# Side-chain replacements in a nanobody against a PD(D/E)XK endonuclease

The target was a PD(D/E)XK endonuclease domain-containing protein: MAPNKSKAKGNRFEKEIVDTCELHEIKAVRAWGSNGRALGCHEEVDVLIDDKVKVQAKVRKKIPQWLKPSEHVDIQIVKEDRGKLYCIIELNDWIVDYKKKESK

The starting nanobody, numbered sequentially along its chain: EVQLVESGGGLVQAGESLRLSCAASGSISSDNSMGWYRQPPGKQREGVAAILSGGSTYYAESVKGRFAISKANAKNTVYLQMNSLRPEDTAVYYCKVFDDDDSYWGQGTQVTVSS

Here is the predicted structure of the unmutated complex.
Amino acid sequence: MAPNKSKAKGNRFEKEIVDTCELHEIKAVRAWGSNGRALGCHEEVDVLIDDKVKVQAKVRKKIPQWLKPSEHVDIQIVKEDRGKLYCIIELNDWIVDYKKKESK
Amino acid sequence: EVQLVESGGGLVQAGESLRLSCAASGSISSDNSMGWYRQPPGKQREGVAAILSGGSTYYAESVKGRFAISKANAKNTVYLQMNSLRPEDTAVYYCKVFDDDDSYWGQGTQVTVSS
């Protein structure tokens, strides 16, 4: 029963990303199956936004609460000790900012 | 294929509530994202709220905290509860079903909020 739940969940998540982009009137295309090469990208790319932003999509039942930006912050920045800095930004906010930069 | 029927619009006074419904029929999956857009008089159509495949919701900043979107999957129906309505919410409200190749739109329902 359960083997297709993880794949179906991942497929819905990629669609959710694409639909979110479309809501903001920006192009996004899914790399169907396991092959980002159908988009002309590395195989790990799941979504291509605006023909250039390469996205890998991961969905889990739960992620640590401290990774998520609260409603009181614009950006959550995280790192491992001696590691790189990573930004976590809510997708709708990122799309709005992206479009502003691209419209100049 | 897919037909969308909106209902629930009307004339109300500022501060009142309305609930819009959009029933989808035809070749549609319960997994499709659905949402509401509006076109105020003389302005461009704008996104209002969406419930996406995967379950997340989106709200435009101007309606956060006042509007709530929900979906009854058994009926293929999406709802928009609009509370604390303001004159600037006056618009034709359109239902949309998101599809990979095409999107499907309803014919629209008028919401008019008088002060």

All structures and binding outcomes here are a model's in silico predictions, not measurements.

## 1. D100S

The first candidate carried D100S in CDR3, and the modelled interface held about level. The aspartate had formed salt bridges with the target's K15 and R30, whereas serine only grazed K15. Those charge pairs seemed dispensable. The starting design remained the template, the best design so far and the basis for the next candidate.

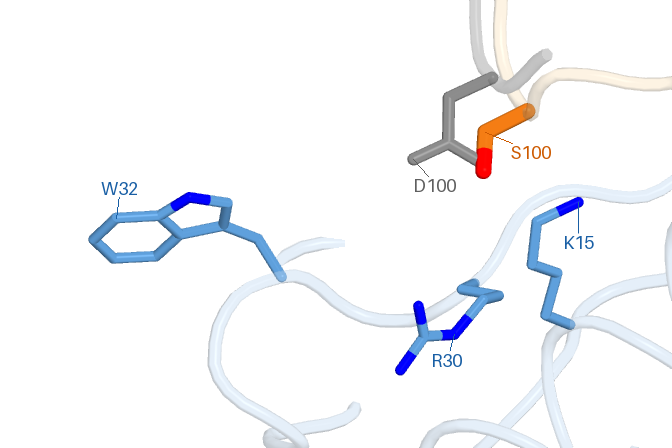
D100S beside target K15, R30 and W32, with the old side chain gray, the new one orange and target residues blue. In every panel, a dashed line is a polar contact in that particular model; the discussion ignores those that don't recur across predictions.

## 2. G54W

With G54W in CDR2, the modelled interface deteriorated. Glycine had lain just within reach of the target's R12 and E16. Tryptophan added a great deal of bulk, but the candidate found no reliable pose, so there were no contacts to explain the decline.

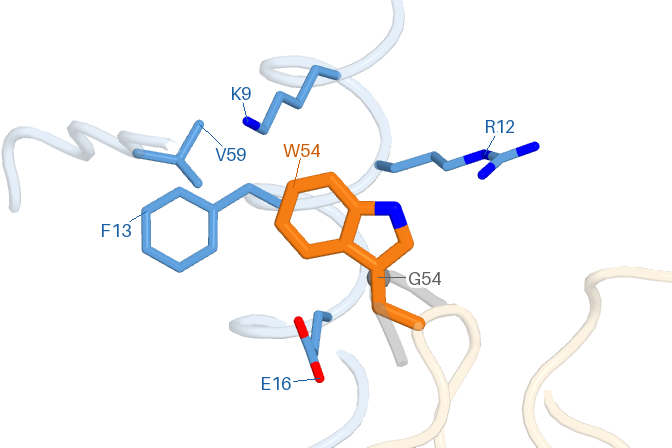
G54W with target K9, R12, F13, E16 and V59.

## 3. S56A, K96S and D99E

S56A in CDR2, together with K96S and D99E in CDR3, was expected to hurt binding. S56 had hydrogen-bonded to the target's E16, K96 had paired with its E22, and D99 had brushed its K15. The candidate could not be placed with confidence. Removing a hydroxyl and a positive charge next to acidic residues was a plausible cause, though no replacement was isolated.

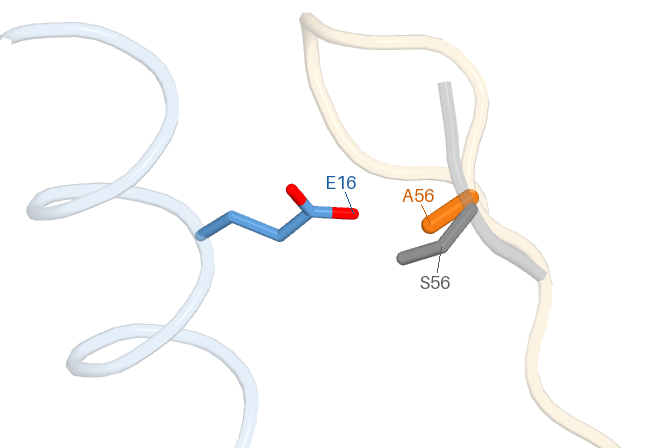
S56A near target E16, with the variant laid onto the earlier design's pose.

## 4. G54W and Y58I

Combining G54W and Y58I in CDR2 improved the modelled interface and produced a new template. Tryptophan lay against the target's K9, R12, F13, E16 and V59, with a backbone hydrogen bond to E16. Its broad ring suited both the hydrophobic residues and the long stems of the charged ones. Isoleucine kept the tyrosine's contacts with target L23 and N92 but exchanged H24 for T20.

Elsewhere, the binder's Y37 gained a hydrogen bond to the backbone of E22 and its K64 paired with target D93, while its S56 lost a hydrogen bond to E16. Since G54W alone had hurt, the smaller residue at 58 may have let the loop settle with tryptophan aboard.

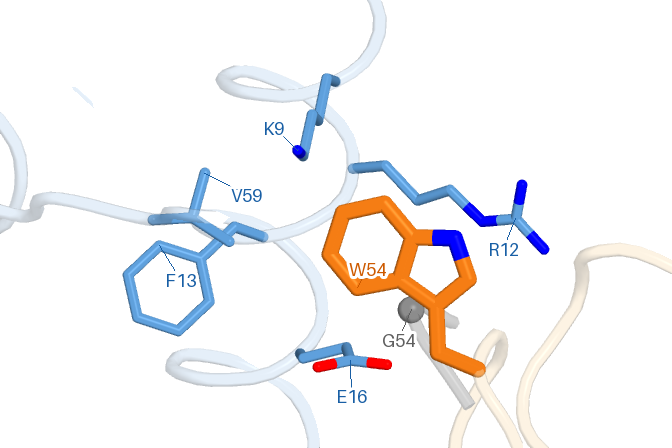
G54W among target K9, R12, F13, E16 and V59.

## 5. S33K and K96N

The modelled interface deteriorated sharply under S33K in CDR1 and K96N in CDR3. Serine had nestled against the target's D19 and hydrogen-bonded to it, while K96 had bridged to target E22. No trustworthy pose emerged. Lysine may have been too long for position 33, and asparagine could not supply the charge at 96, but either or both could have been responsible.

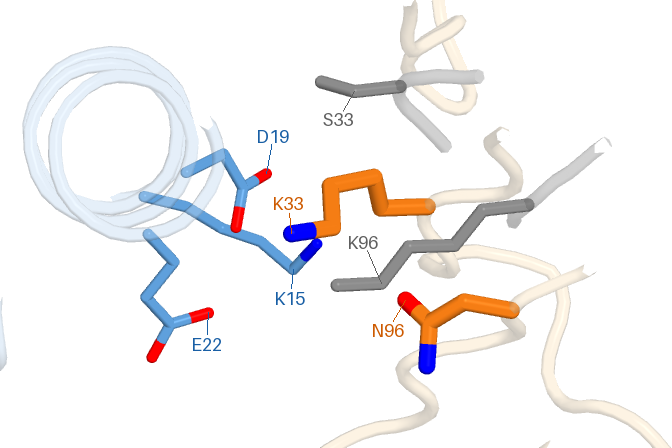
S33K and K96N near target K15, D19 and E22.

## 6. F98R

F98R in CDR3 was expected to help, and it was carried forward. Phenylalanine had rested against the target's D19 and E22, an uncharged ring on an acidic patch. Arginine kept the contact with D19 and added a salt bridge to it, which probably explained the gain. The binder's D101 also paired with target R30, although its S33, Y37 and A50 each lost some contact.

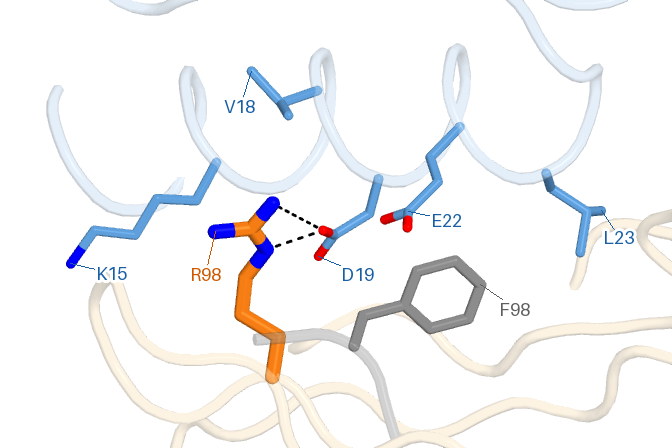
F98R with target K15, V18, D19, E22 and L23.

## 7. S33R, A50F and S53N

This candidate joined S33R in CDR1 to A50F and S53N in CDR2, and its modelled interface deteriorated greatly. In the template, S33 had hydrogen-bonded to the target's D19, A50 had skimmed its L23, and S53 had hydrogen-bonded to its R12 and E16. Each small residue became larger, and the complex had no dependable pose. Crowding was a reasonable guess, without a single culprit.

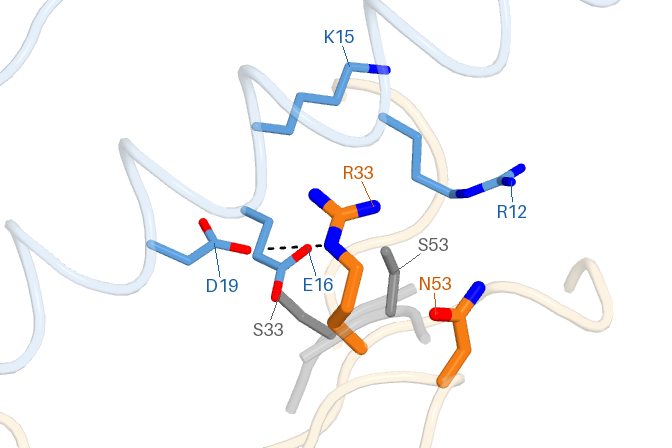
S53N and S33R beside target R12, K15, E16 and D19.

## 8. D31Y, S53G and D100N

Replacements in each CDR, D31Y, S53G and D100N, were together expected to hurt. Tyrosine scarcely reached the target's R12, where D31 had made a salt bridge. Of the serine's links to R12 and E16, glycine retained only a backbone hydrogen bond to E16. Asparagine turned a salt bridge with target K15 into a hydrogen bond, and the binder's W54 left target V59. Given the earlier tolerance of D100S, the losses around R12 seemed the likelier cause.

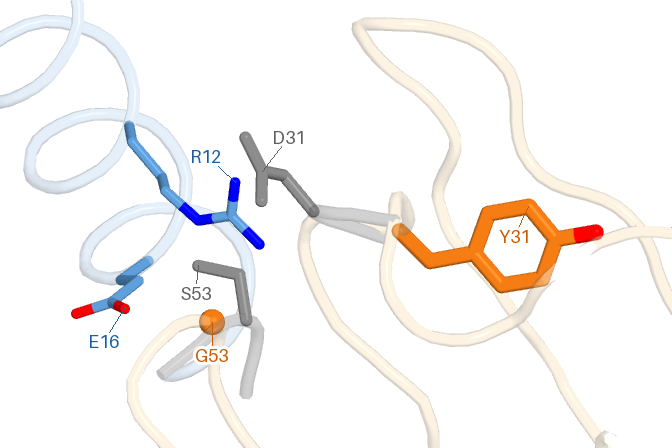
S53G and D31Y with target R12 and E16.

## 9. K96R

The modelled interface deteriorated with K96R in CDR3. Arginine preserved the salt bridge to the target's E22 but lacked the lysine's close packing there. The binder also lost S53's backbone hydrogen bond to E16 and D101's salt bridge to target R30. In this setting, the bulkier head group may have disturbed the wider fit.

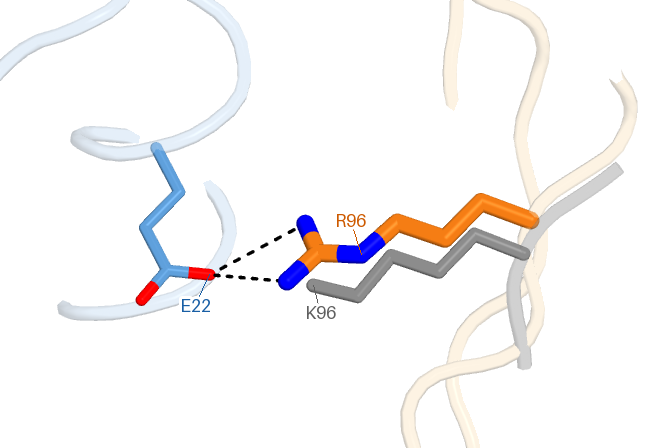
K96R next to target E22.

## 10. A50P

A50P, at the base of CDR2, was expected to hurt badly. Alanine had made only glancing contact with the target's L23, and the proline candidate had no credible pose. Proline lacks a backbone NH and fits poorly in many strands, so the problem may have lain in the nanobody's own structure.

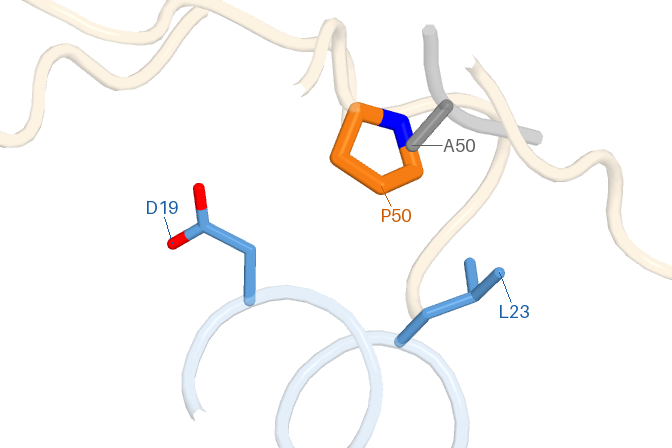
A50P near target D19 and L23.

## 11. W54G and S103I

Pairing W54G in CDR2 with S103I in CDR3 left the modelled interface about the same, and the template was kept. Glycine surrendered all the ring's packing, from target K9 to V59, but retained the backbone hydrogen bond to E16. Neither residue at 103 made lasting contact. The binder's S53 lost hydrogen bonds, while its R98 and D101 engaged target K15, perhaps compensating. For all its contacts, tryptophan did not appear essential here.

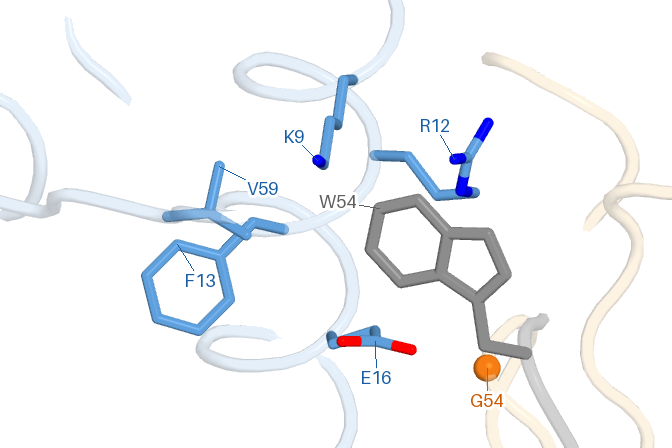
W54G with target K9, R12, F13, E16 and V59.

## 12. D31W

After D31W in CDR1, the modelled interface deteriorated steeply. Aspartate had lain against the target's R12 and paired with its charge, while tryptophan found no stable partner. The binder's S53 also lost hydrogen bonds to R12 and E16. New packing by its N32 and S33, against target K15 and D19 respectively, did not make up for this. The small acidic residue seemed to help position both loops.

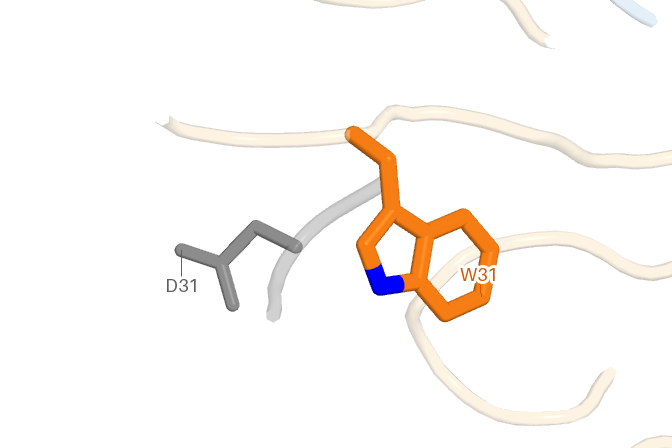
D31W, with the old binder laid onto the new pose and no target residue close enough to draw.

## 13. D31R, S33Y and S53F

D31R and S33Y in CDR1, plus S53F in CDR2, were expected to hurt. Arginine lost the aspartate's hold on target R12, which it would tend to repel. Tyrosine leaned on target D19 and E22 without the serine's hydrogen bond, and phenylalanine gave up R12 and E16 for a faint touch on K15.

The pose shifted: the binder's Y37 and R45 engaged target E25, its G47 let go of that residue, and its W54 left K9 and F13. The new framework contacts apparently could not offset the losses in the loops.

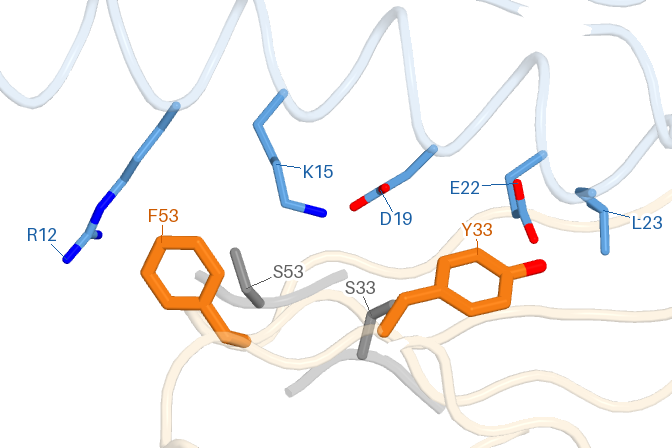
S53F and S33Y with target R12, K15, D19, E22 and L23, the old binder laid onto the new pose.

## 14. K96R, D100S and S103V

With K96R, D100S and S103V in CDR3, the modelled interface improved, and this candidate became the template. Arginine now formed salt bridges with both D19 and E22 of the target, where lysine had reached only E22. S100 gave up the salt bridge to target K15, but the binder's D101 took it over and its R98 also settled against K15. Position 103 still had no persistent contact.

K96R alone had hurt, and D100S had been neutral in the starting design. The gain therefore seemed to depend on the combination, perhaps through a rearranged loop, though S103V was never tried alone.

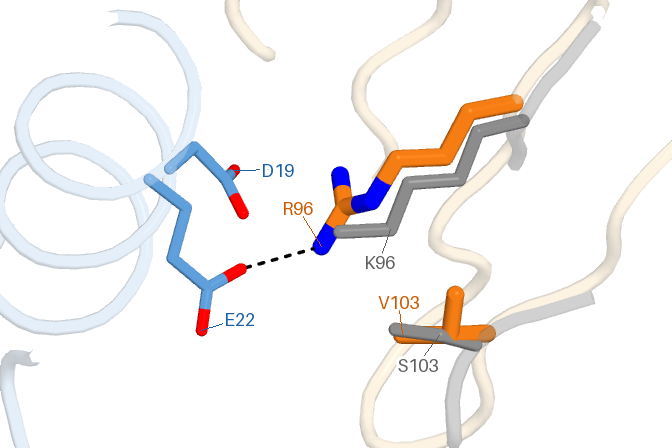
K96R and S103V with target D19 and E22.

## 15. S56N

S56N in CDR2 made no appreciable difference to the modelled interface and was not kept. Neither serine nor asparagine held on to the target, which probably explained the tolerance. The binder's W54 lost contact with target V59 at little apparent cost.

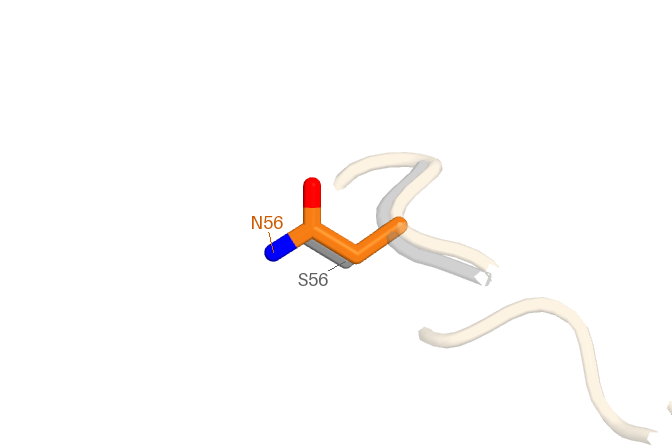
S56N, with no target residue close enough to draw.

## 16. L52F, S53G and I58V

The modelled interface deteriorated when CDR2 received L52F, S53G and I58V. Phenylalanine extended the leucine's contact from target E16 to D19, but glycine lost all the serine's interactions with R12 and E16, and the shorter valine no longer reached target L23. The binder's S56 regained a hydrogen bond to E16, while its W54 lost part of its hold. The missing hydroxyl at 53 was a likely contributor, although the effects could not be separated.

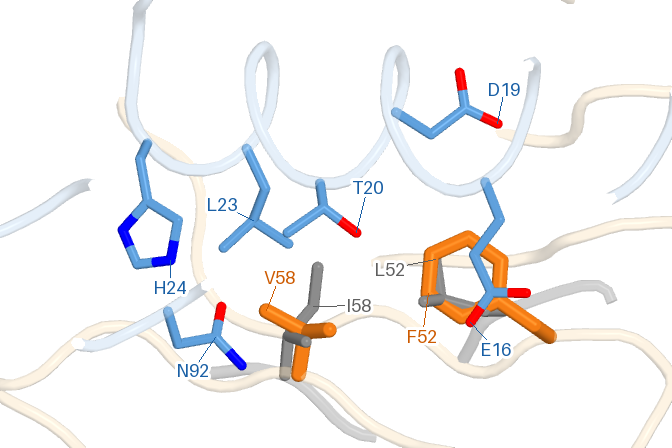
I58V and L52F with target E16, D19, T20, L23, H24 and N92.

## What this target wants

Candidate 14 was the best overall, carrying G54W, Y58I, K96R, F98R, D100S and S103V. Its modelled interface was confidently placed and greatly improved over the start.

Its sequence: EVQLVESGGGLVQAGESLRLSCAASGSISSDNSMGWYRQPPGKQREGVAAILSWGSTIYAESVKGRFAISKANAKNTVYLQMNSLRPEDTAVYYCRVRDSDDVYWGQGTQVTVSS

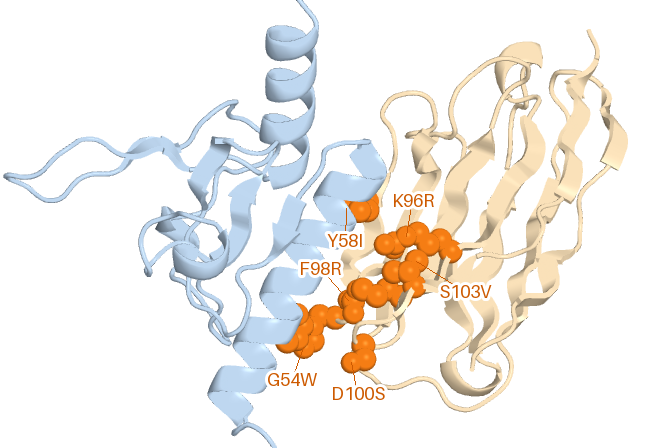
The final complex, with the target pale blue, the binder pale orange and side chains that differ from the start as orange spheres.

The predictions favor complementary charges in CDR3: arginine at 98 for the target's D19, a positive residue at 96 for its E22, and D101 facing its K15 and R30. Arginine at 96 helped only alongside other replacements.

They also favor small polar residues in the other loops. The binder's D31 sat against target R12 and finally paired with K15, its S33 hydrogen-bonded to D19, and its S53 hydrogen-bonded to R12 and E16. Hydrophobic packing came from the binder's L52 at E16, Y37 at L23, and I58 at T20, L23 and N92. W54 covered the patch around target F13, but hurt without I58 and appeared replaceable. Positions 56, 100 and 103 seemed more forgiving.

The predictions argue against bulk at binder position 31 and proline at 50. Enlarging S33, replacing S53 and removing the charge at 96 also look risky, though these were only tried in combinations.